# Reading the interface of a PyrR minibinder

The starting design is a 72-residue minibinder that rests its second and third helices against the bifunctional protein PyrR.

Target sequence: MQNLTLLDGQKFQITIQRLCHQLIENHNDFSNSVIIGIQPRGIALSKRIAEELKKIMPKAEINHGNLDITFYRDDFRRGDSPLLPNSTQIDFIIEGKKVILIDDVLWTGRTIRAAMDAMLAFGRPAKVELLVLVDRRYSRQLPIEPDYIGIKVDSISSQKVVVSWKELDTEDKVILISDNKK

Starting binder: SEAEDAREVARVVQEFLDEVAALPDKDPRKAIRILMAVVRRHPGLSKKVRRRVISLSNQVIIRLLKEMVANQ

Backbone model:
Amino acid sequence: MQNLTLLDGQKFQITIQRLCHQLIENHNDFSNSVIIGIQPRGIALSKRIAEELKKIMPKAEINHGNLDITFYRDDFRRGDSPLLPNSTQIDFIIEGKKVILIDDVLWTGRTIRAAMDAMLAFGRPAKVELLVLVDRRYSRQLPIEPDYIGIKVDSISSQKVVVSWKELDTEDKVILISDNKK
Amino acid sequence: SEAEDAREVARVVQEFLDEVAALPDKDPRKAIRILMAVVRRHPGLSKKVRRRVISLSNQVIIRLLKEMVANQ
């Protein structure tokens, strides 16, 4: 097993700050915009983005929620997990808003497709944008492109991208993990 | 107070629940429009109460979606 560090330390933080400034450029004071982190892996990033936006714009009301996509995953339709708790936390109206969906890694696009279906249960947004920390470009199975990208990674299907967070793990880091020797 | 807020949340959520119950098909997409209308009728809610009303009402919508999936 071979690990390549793609982001860490100050570069990780600078990337978060850049993403926030890109969002401000397009959303201004966020008065008609909401941020939704996709459970489970998008939550840490969406929280960081929301926290950083509040630091930059302390007067702005940043509406930030979490979206559980369990009912819309392809494997859920096989009917084997009917009683799992739904962890959706949305305390604002989505209808007519600009929605910023956040996930940590964009890979096949299947998670994002499921999130779009799940989100429509709560209203029809005026626009949906996608923010990811890592875009794995060569593994896409759906015509889905992110609007905001932390870093782009050219990887093959045998490799894995792991994002770690100081508040959940030991440190803020993005690692590309490869099978040994090859 | 916390108790006054809780009673206000309960009253507004019950208004939402009653209107959803009156739907002939219990369609969760129609429930969204009901939630929006209920919130609009209560512009004097504090931010805390409004957020809690929306949060609880969205959980009802999730339950309706679960029922639709189970009945597929």

Every structure and outcome here is computed, and none is measured in an experiment.

On helix 2, the binder's Ile32 touches target Ala121 and Phe122, while its Leu35 and Met36 meet target Ile93. Helix 3 runs from the target's acidic Glu61 and Asp91, past Phe92 and Phe122, to Phe71.

## Arginine 51 to histidine

Q: What happens when binder arginine 51, on helix 3, becomes histidine?

A: The predicted effect is negative, so the starting design stays. Arg51 forms salt bridges with target Glu61 and Asp91 and a hydrogen bond with Asn63. With histidine, the binder cannot be placed reliably. A shorter, mostly neutral side chain probably cannot span this acidic patch.

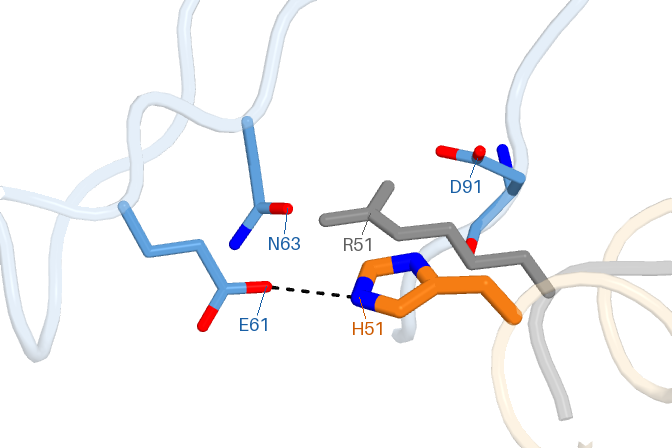
Arginine 51 to histidine beside target Glu61, Asn63 and Asp91, with the old side chain gray, the new one orange and target residues blue. Throughout, dashed lines are the polar contacts of just the one model drawn; only those that persist from model to model count as bonds in the text.

## Isoleucine 32 to asparagine, methionine 36 to glutamine

Q: How does helix 2 fare with isoleucine 32 changed to asparagine and methionine 36 to glutamine?

A: The pair is predicted to stabilize the complex greatly, making this the best design so far. Where Ile32 lies against target Ala121 and Phe122, Asn32 touches Phe122 and hydrogen-bonds to its backbone. Gln36 keeps methionine's contacts with target Ile93 and Glu95. The new bond may help, but neither change is tested alone.

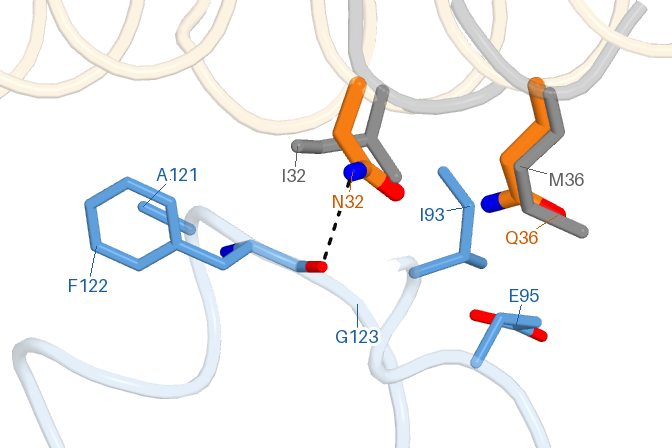
Isoleucine 32 to asparagine and methionine 36 to glutamine, near target Ile93, Glu95, Ala121 and Phe122.

## Glycine 44 to asparagine, lysine 66 to tyrosine

Q: What follows from changing the binder's glycine 44 to asparagine and lysine 66 to tyrosine?

A: The predicted effect is neutral, and neither change is kept. Position 44, in a loop, has no lasting target contact either way. On helix 3, Tyr66 still touches target Phe71 and adds Phe76 and Leu83, but loses lysine's hydrogen bond to the target's Leu84 backbone. These differences may offset each other.

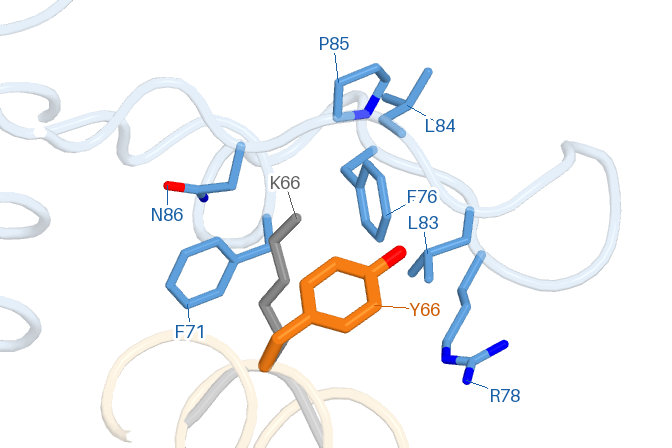
Lysine 66 to tyrosine, near target Phe71, Phe76, Leu83 and Leu84.

## Asparagine 58 to methionine, isoleucine 62 to leucine

Q: On helix 3, what comes of asparagine 58 to methionine together with isoleucine 62 to leucine?

A: This candidate is predicted to destabilize the complex severely and is dropped. Met58 still touches target Phe122 but cannot reproduce asparagine's hydrogen bond to the Ile90 backbone. Leu62 keeps target Phe71 and Phe122 but loses Asn86. Binder Asn32 also loses its backbone bond, and Gln36 leaves target Ile93. The missing hydrogen bonds are a plausible cause, though the blame cannot be divided between the changes.

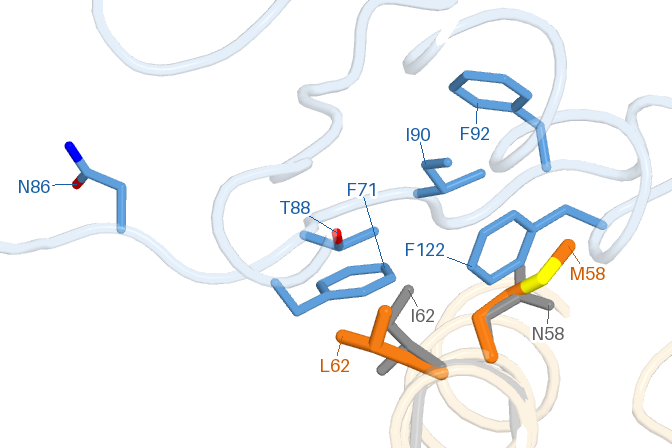
Asparagine 58 to methionine and isoleucine 62 to leucine, near target Phe71, Asn86, Ile90 and Phe122.

## Arginine 29 to phenylalanine

Q: What does arginine 29 to phenylalanine do on helix 2?

A: The prediction hardly moves, so arginine stays. Arg29 only grazes target Leu120 and Ala121, whereas the ring settles against them. Binder Gln36 gains a hydrogen bond to target Glu95, while binder Leu65 loses target Tyr72.

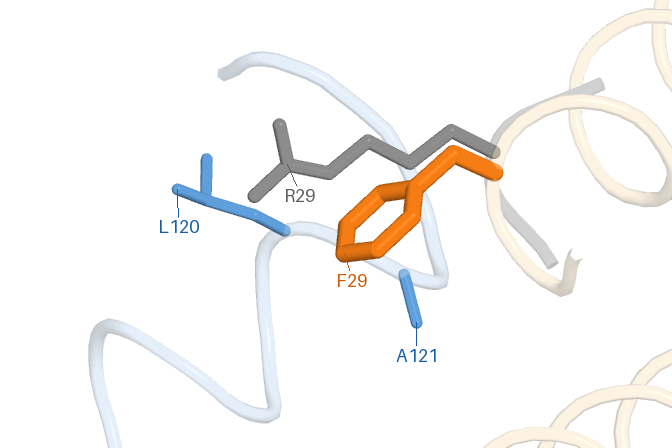
Arginine 29 to phenylalanine, beside target Leu120 and Ala121.

## Isoleucine 54 to asparagine

Q: What if isoleucine 54, on the binder's helix 3, becomes asparagine?

A: The predicted effect is strongly negative, and isoleucine remains. Ile54 nestles against target Asp91, Phe92 and Ile93, while the Asn54 candidate has no dependable modelled position. This largely hydrophobic spot probably suits a polar amide poorly.

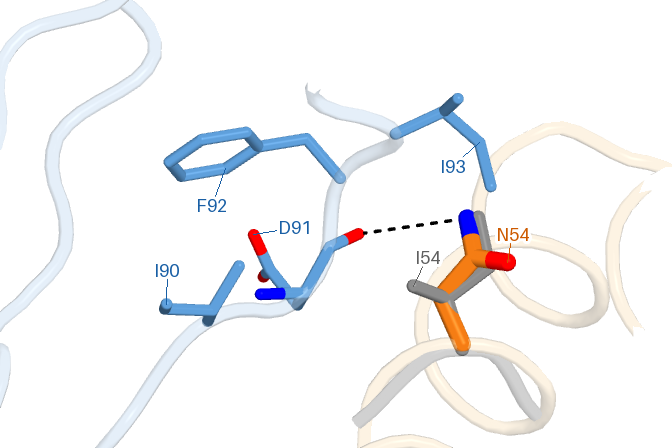
Isoleucine 54 to asparagine, near target Asp91, Phe92 and Ile93.

## Leucine 65 to phenylalanine

Q: Farther along helix 3, how does leucine 65 to phenylalanine fare?

A: A large destabilization is predicted, so leucine stays. Leu65 contacts target Phe71, Tyr72, Ala118 and Ala121, of which the ring retains only Tyr72. Binder Ile61, Ile62 and Val69 lose target Phe122, Phe71 and Tyr72 respectively, although Ile62 gains target Thr88. The ring seems too bulky to sit where leucine does.

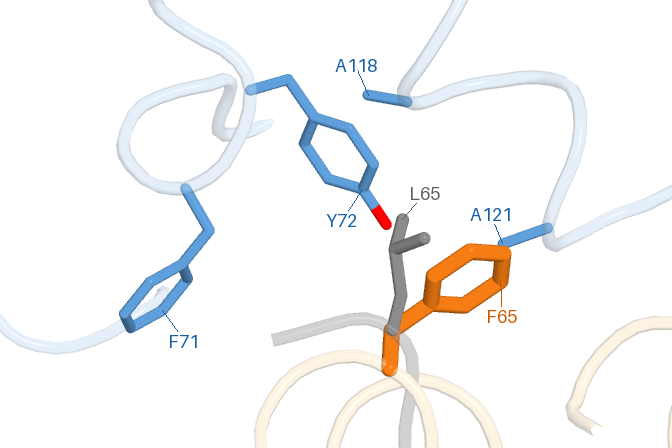
Leucine 65 to phenylalanine, among target Phe71, Tyr72, Ala118 and Ala121.

## Isoleucine 62 to alanine

Q: What is the effect of isoleucine 62 to alanine on helix 3?

A: The predicted effect is positive, and this candidate becomes the best design so far. Ile62 touches target Phe71, Asn86 and Phe122, whereas Ala62 touches Thr88 and Phe122. Binder Gln36 trades contact with target Ile93 for a hydrogen bond to Glu95. A smaller side chain may let the helix settle more comfortably.

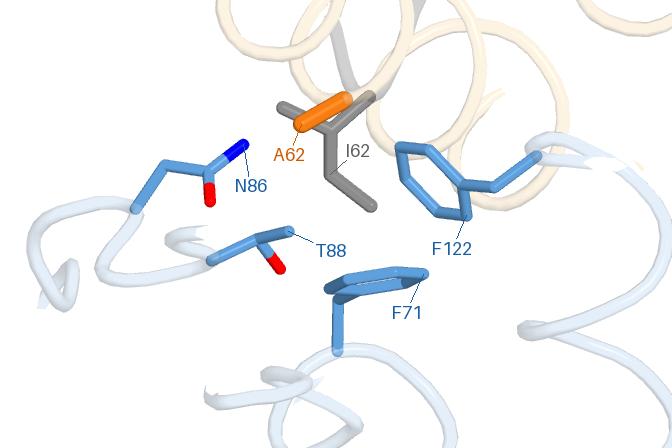
Isoleucine 62 to alanine, near target Phe71, Asn86, Thr88 and Phe122.

## Arginine 29 to phenylalanine, alongside Ala62

Q: With Ala62 in the binder, what does arginine 29 to phenylalanine do?

A: Predicted stability is again about level, and the change is left out. Arg29 now rests on target Leu120, and phenylalanine adds Ala121. Extra hydrophobic contact here apparently counts for little.

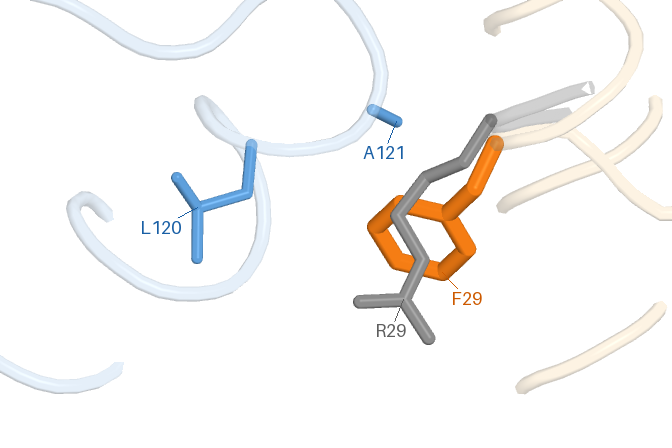
Arginine 29 to phenylalanine, with target Leu120 and Ala121.

## Serine 55 to leucine, lysine 66 to tyrosine

Q: How do serine 55 to leucine and lysine 66 to tyrosine act together on helix 3?

A: They make no appreciable predicted difference, and neither is carried forward. Leu55 keeps serine's contact with target Asp91 and adds Gln89. Tyr66 keeps target Phe71 and adds Phe76, while binder Ala62 loses target Thr88. Touching more of the target need not improve a design.

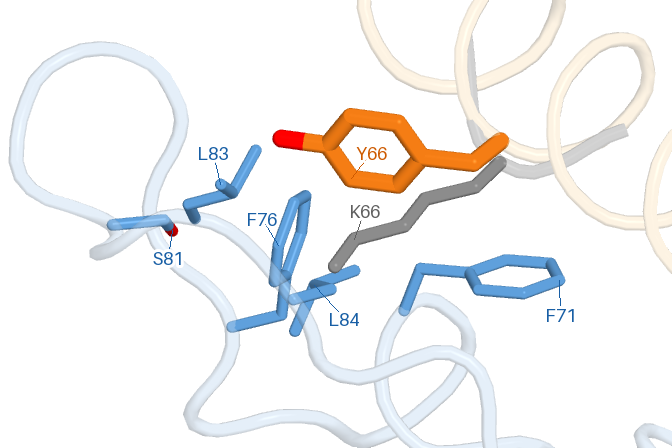
Lysine 66 to tyrosine, near target Phe71 and Phe76.

## Lysine 47 to valine

Q: Early in helix 3, what results from lysine 47 to valine?

A: The predicted effect is neutral, so lysine stays. Lys47 forms a salt bridge with target Glu61, while valine makes no persistent contact. That bridge appears dispensable, perhaps because binder Arg51 also pairs with Glu61.

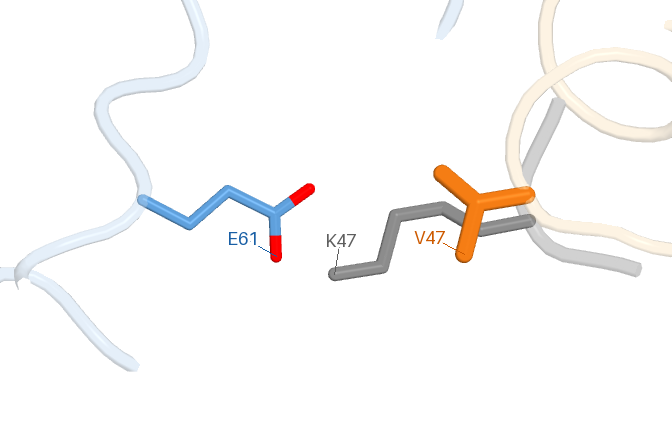
Lysine 47 to valine, beside target Glu61.

## Lysine 47 to alanine

Q: And what of binder lysine 47 to alanine?

A: This too leaves the prediction essentially unchanged and is not adopted. Alanine likewise gives up the bridge to target Glu61 without replacing it, which supports the same reading.

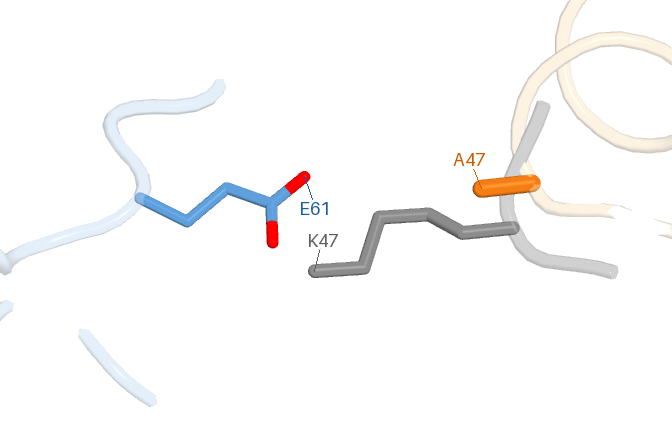
Lysine 47 to alanine, beside target Glu61.

## Isoleucine 54 to lysine

Q: How does the complex respond to changing binder isoleucine 54 to lysine?

A: It is predicted to be much less stable, and the change is discarded. Lys54 still reaches target Asp91, Phe92 and Ile93, but binder Leu35 loses target Ile93, and binder Gln36 loses its hydrogen bond to target Glu95. Together with the asparagine result, this suggests that the site disfavors polar groups, even with an acidic residue nearby.

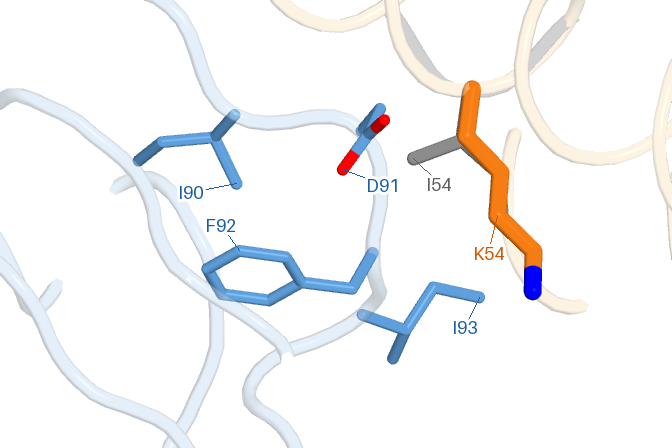
Isoleucine 54 to lysine, near target Asp91, Phe92 and Ile93.

## Leucine 65 to isoleucine

Q: What happens with binder leucine 65 changed to isoleucine?

A: The predicted effect is negative, so leucine is retained. Ile65 keeps target Phe71 and Ala121 and adds Tyr72 and Phe122, but loses Ala118. Binder Ala62 parts from target Thr88 and Phe122, and binder Val69 shifts from target Tyr72 to Phe76. Both replacements at position 65 lose Ala118 and disturb their neighbors, so shape probably matters as well as hydrophobicity.

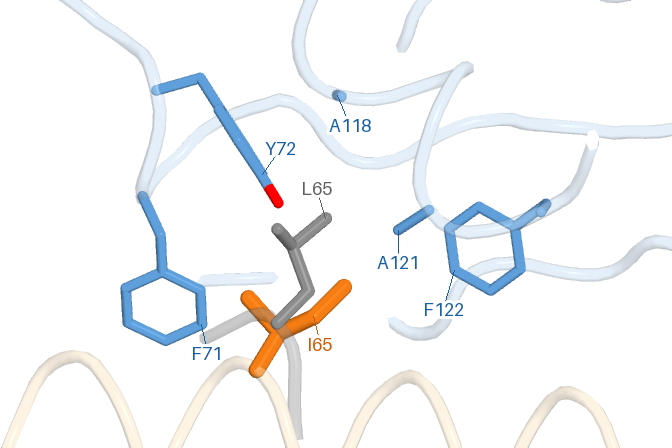
Leucine 65 to isoleucine, among target Phe71, Tyr72, Ala118, Ala121 and Phe122.

## Glutamine 36 to tyrosine, arginine 51 to tyrosine

Q: What do glutamine 36 to tyrosine on helix 2 and arginine 51 to tyrosine on helix 3 produce?

A: The pair is predicted to destabilize the complex sharply and is set aside. Tyr36 touches target Ile93 in place of glutamine's bond to Glu95. Tyr51 hydrogen-bonds to target Glu61 and Asn63 and touches Asp91, but lacks arginine's salt bridges. Binder Leu35 loses target Ile93, while binder Lys66 gains a salt bridge to target Asp68. Lost charge at position 51 would fit the histidine result, although either change could contribute.

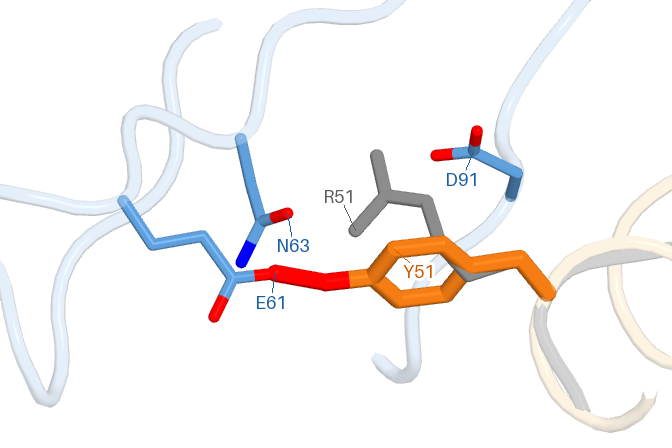
Arginine 51 to tyrosine, beside target Glu61, Asn63 and Asp91.

## What the predictions favor

The best design overall carries isoleucine 32 to asparagine, methionine 36 to glutamine and isoleucine 62 to alanine. Its interface is modelled with confidence, and its complex is predicted to be far more stable than the starting one.

Final binder: SEAEDAREVARVVQEFLDEVAALPDKDPRKANRILQAVVRRHPGLSKKVRRRVISLSNQVIARLLKEMVANQ

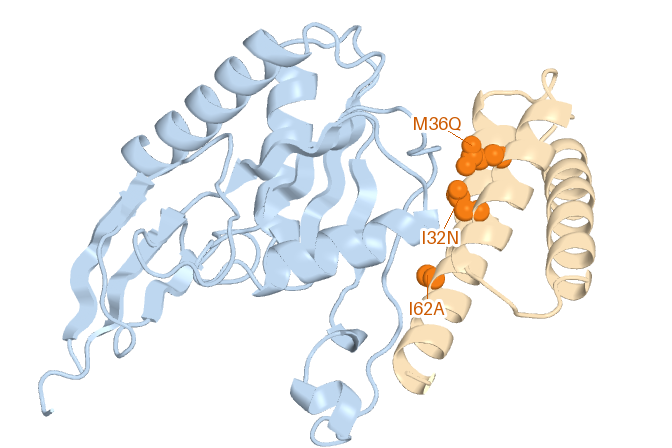
The whole final complex, with the target pale blue, the binder pale orange and side chains that differ from the start as orange spheres.

Against PyrR, the predictions favor a binder anchored by helix 3: a long, positive Arg51 for target Glu61 and Asp91, a hydrophobic Ile54 for target Phe92 and Ile93, and Leu65 fitted among target Phe71, Ala118 and Ala121. They prefer a small side chain at binder position 62. They also favor amides at binder positions 32, 36 and 58, which hydrogen-bond to the target's Phe122 backbone, Glu95 and Ile90 backbone respectively, although that evidence comes from paired changes.

The changes tried at binder positions 29, 44, 47, 55 and 66 make little predicted difference. What the predictions advise against is removing the charge at 51, placing a polar or charged group at 54, or using an aromatic or beta-branched side chain at 65.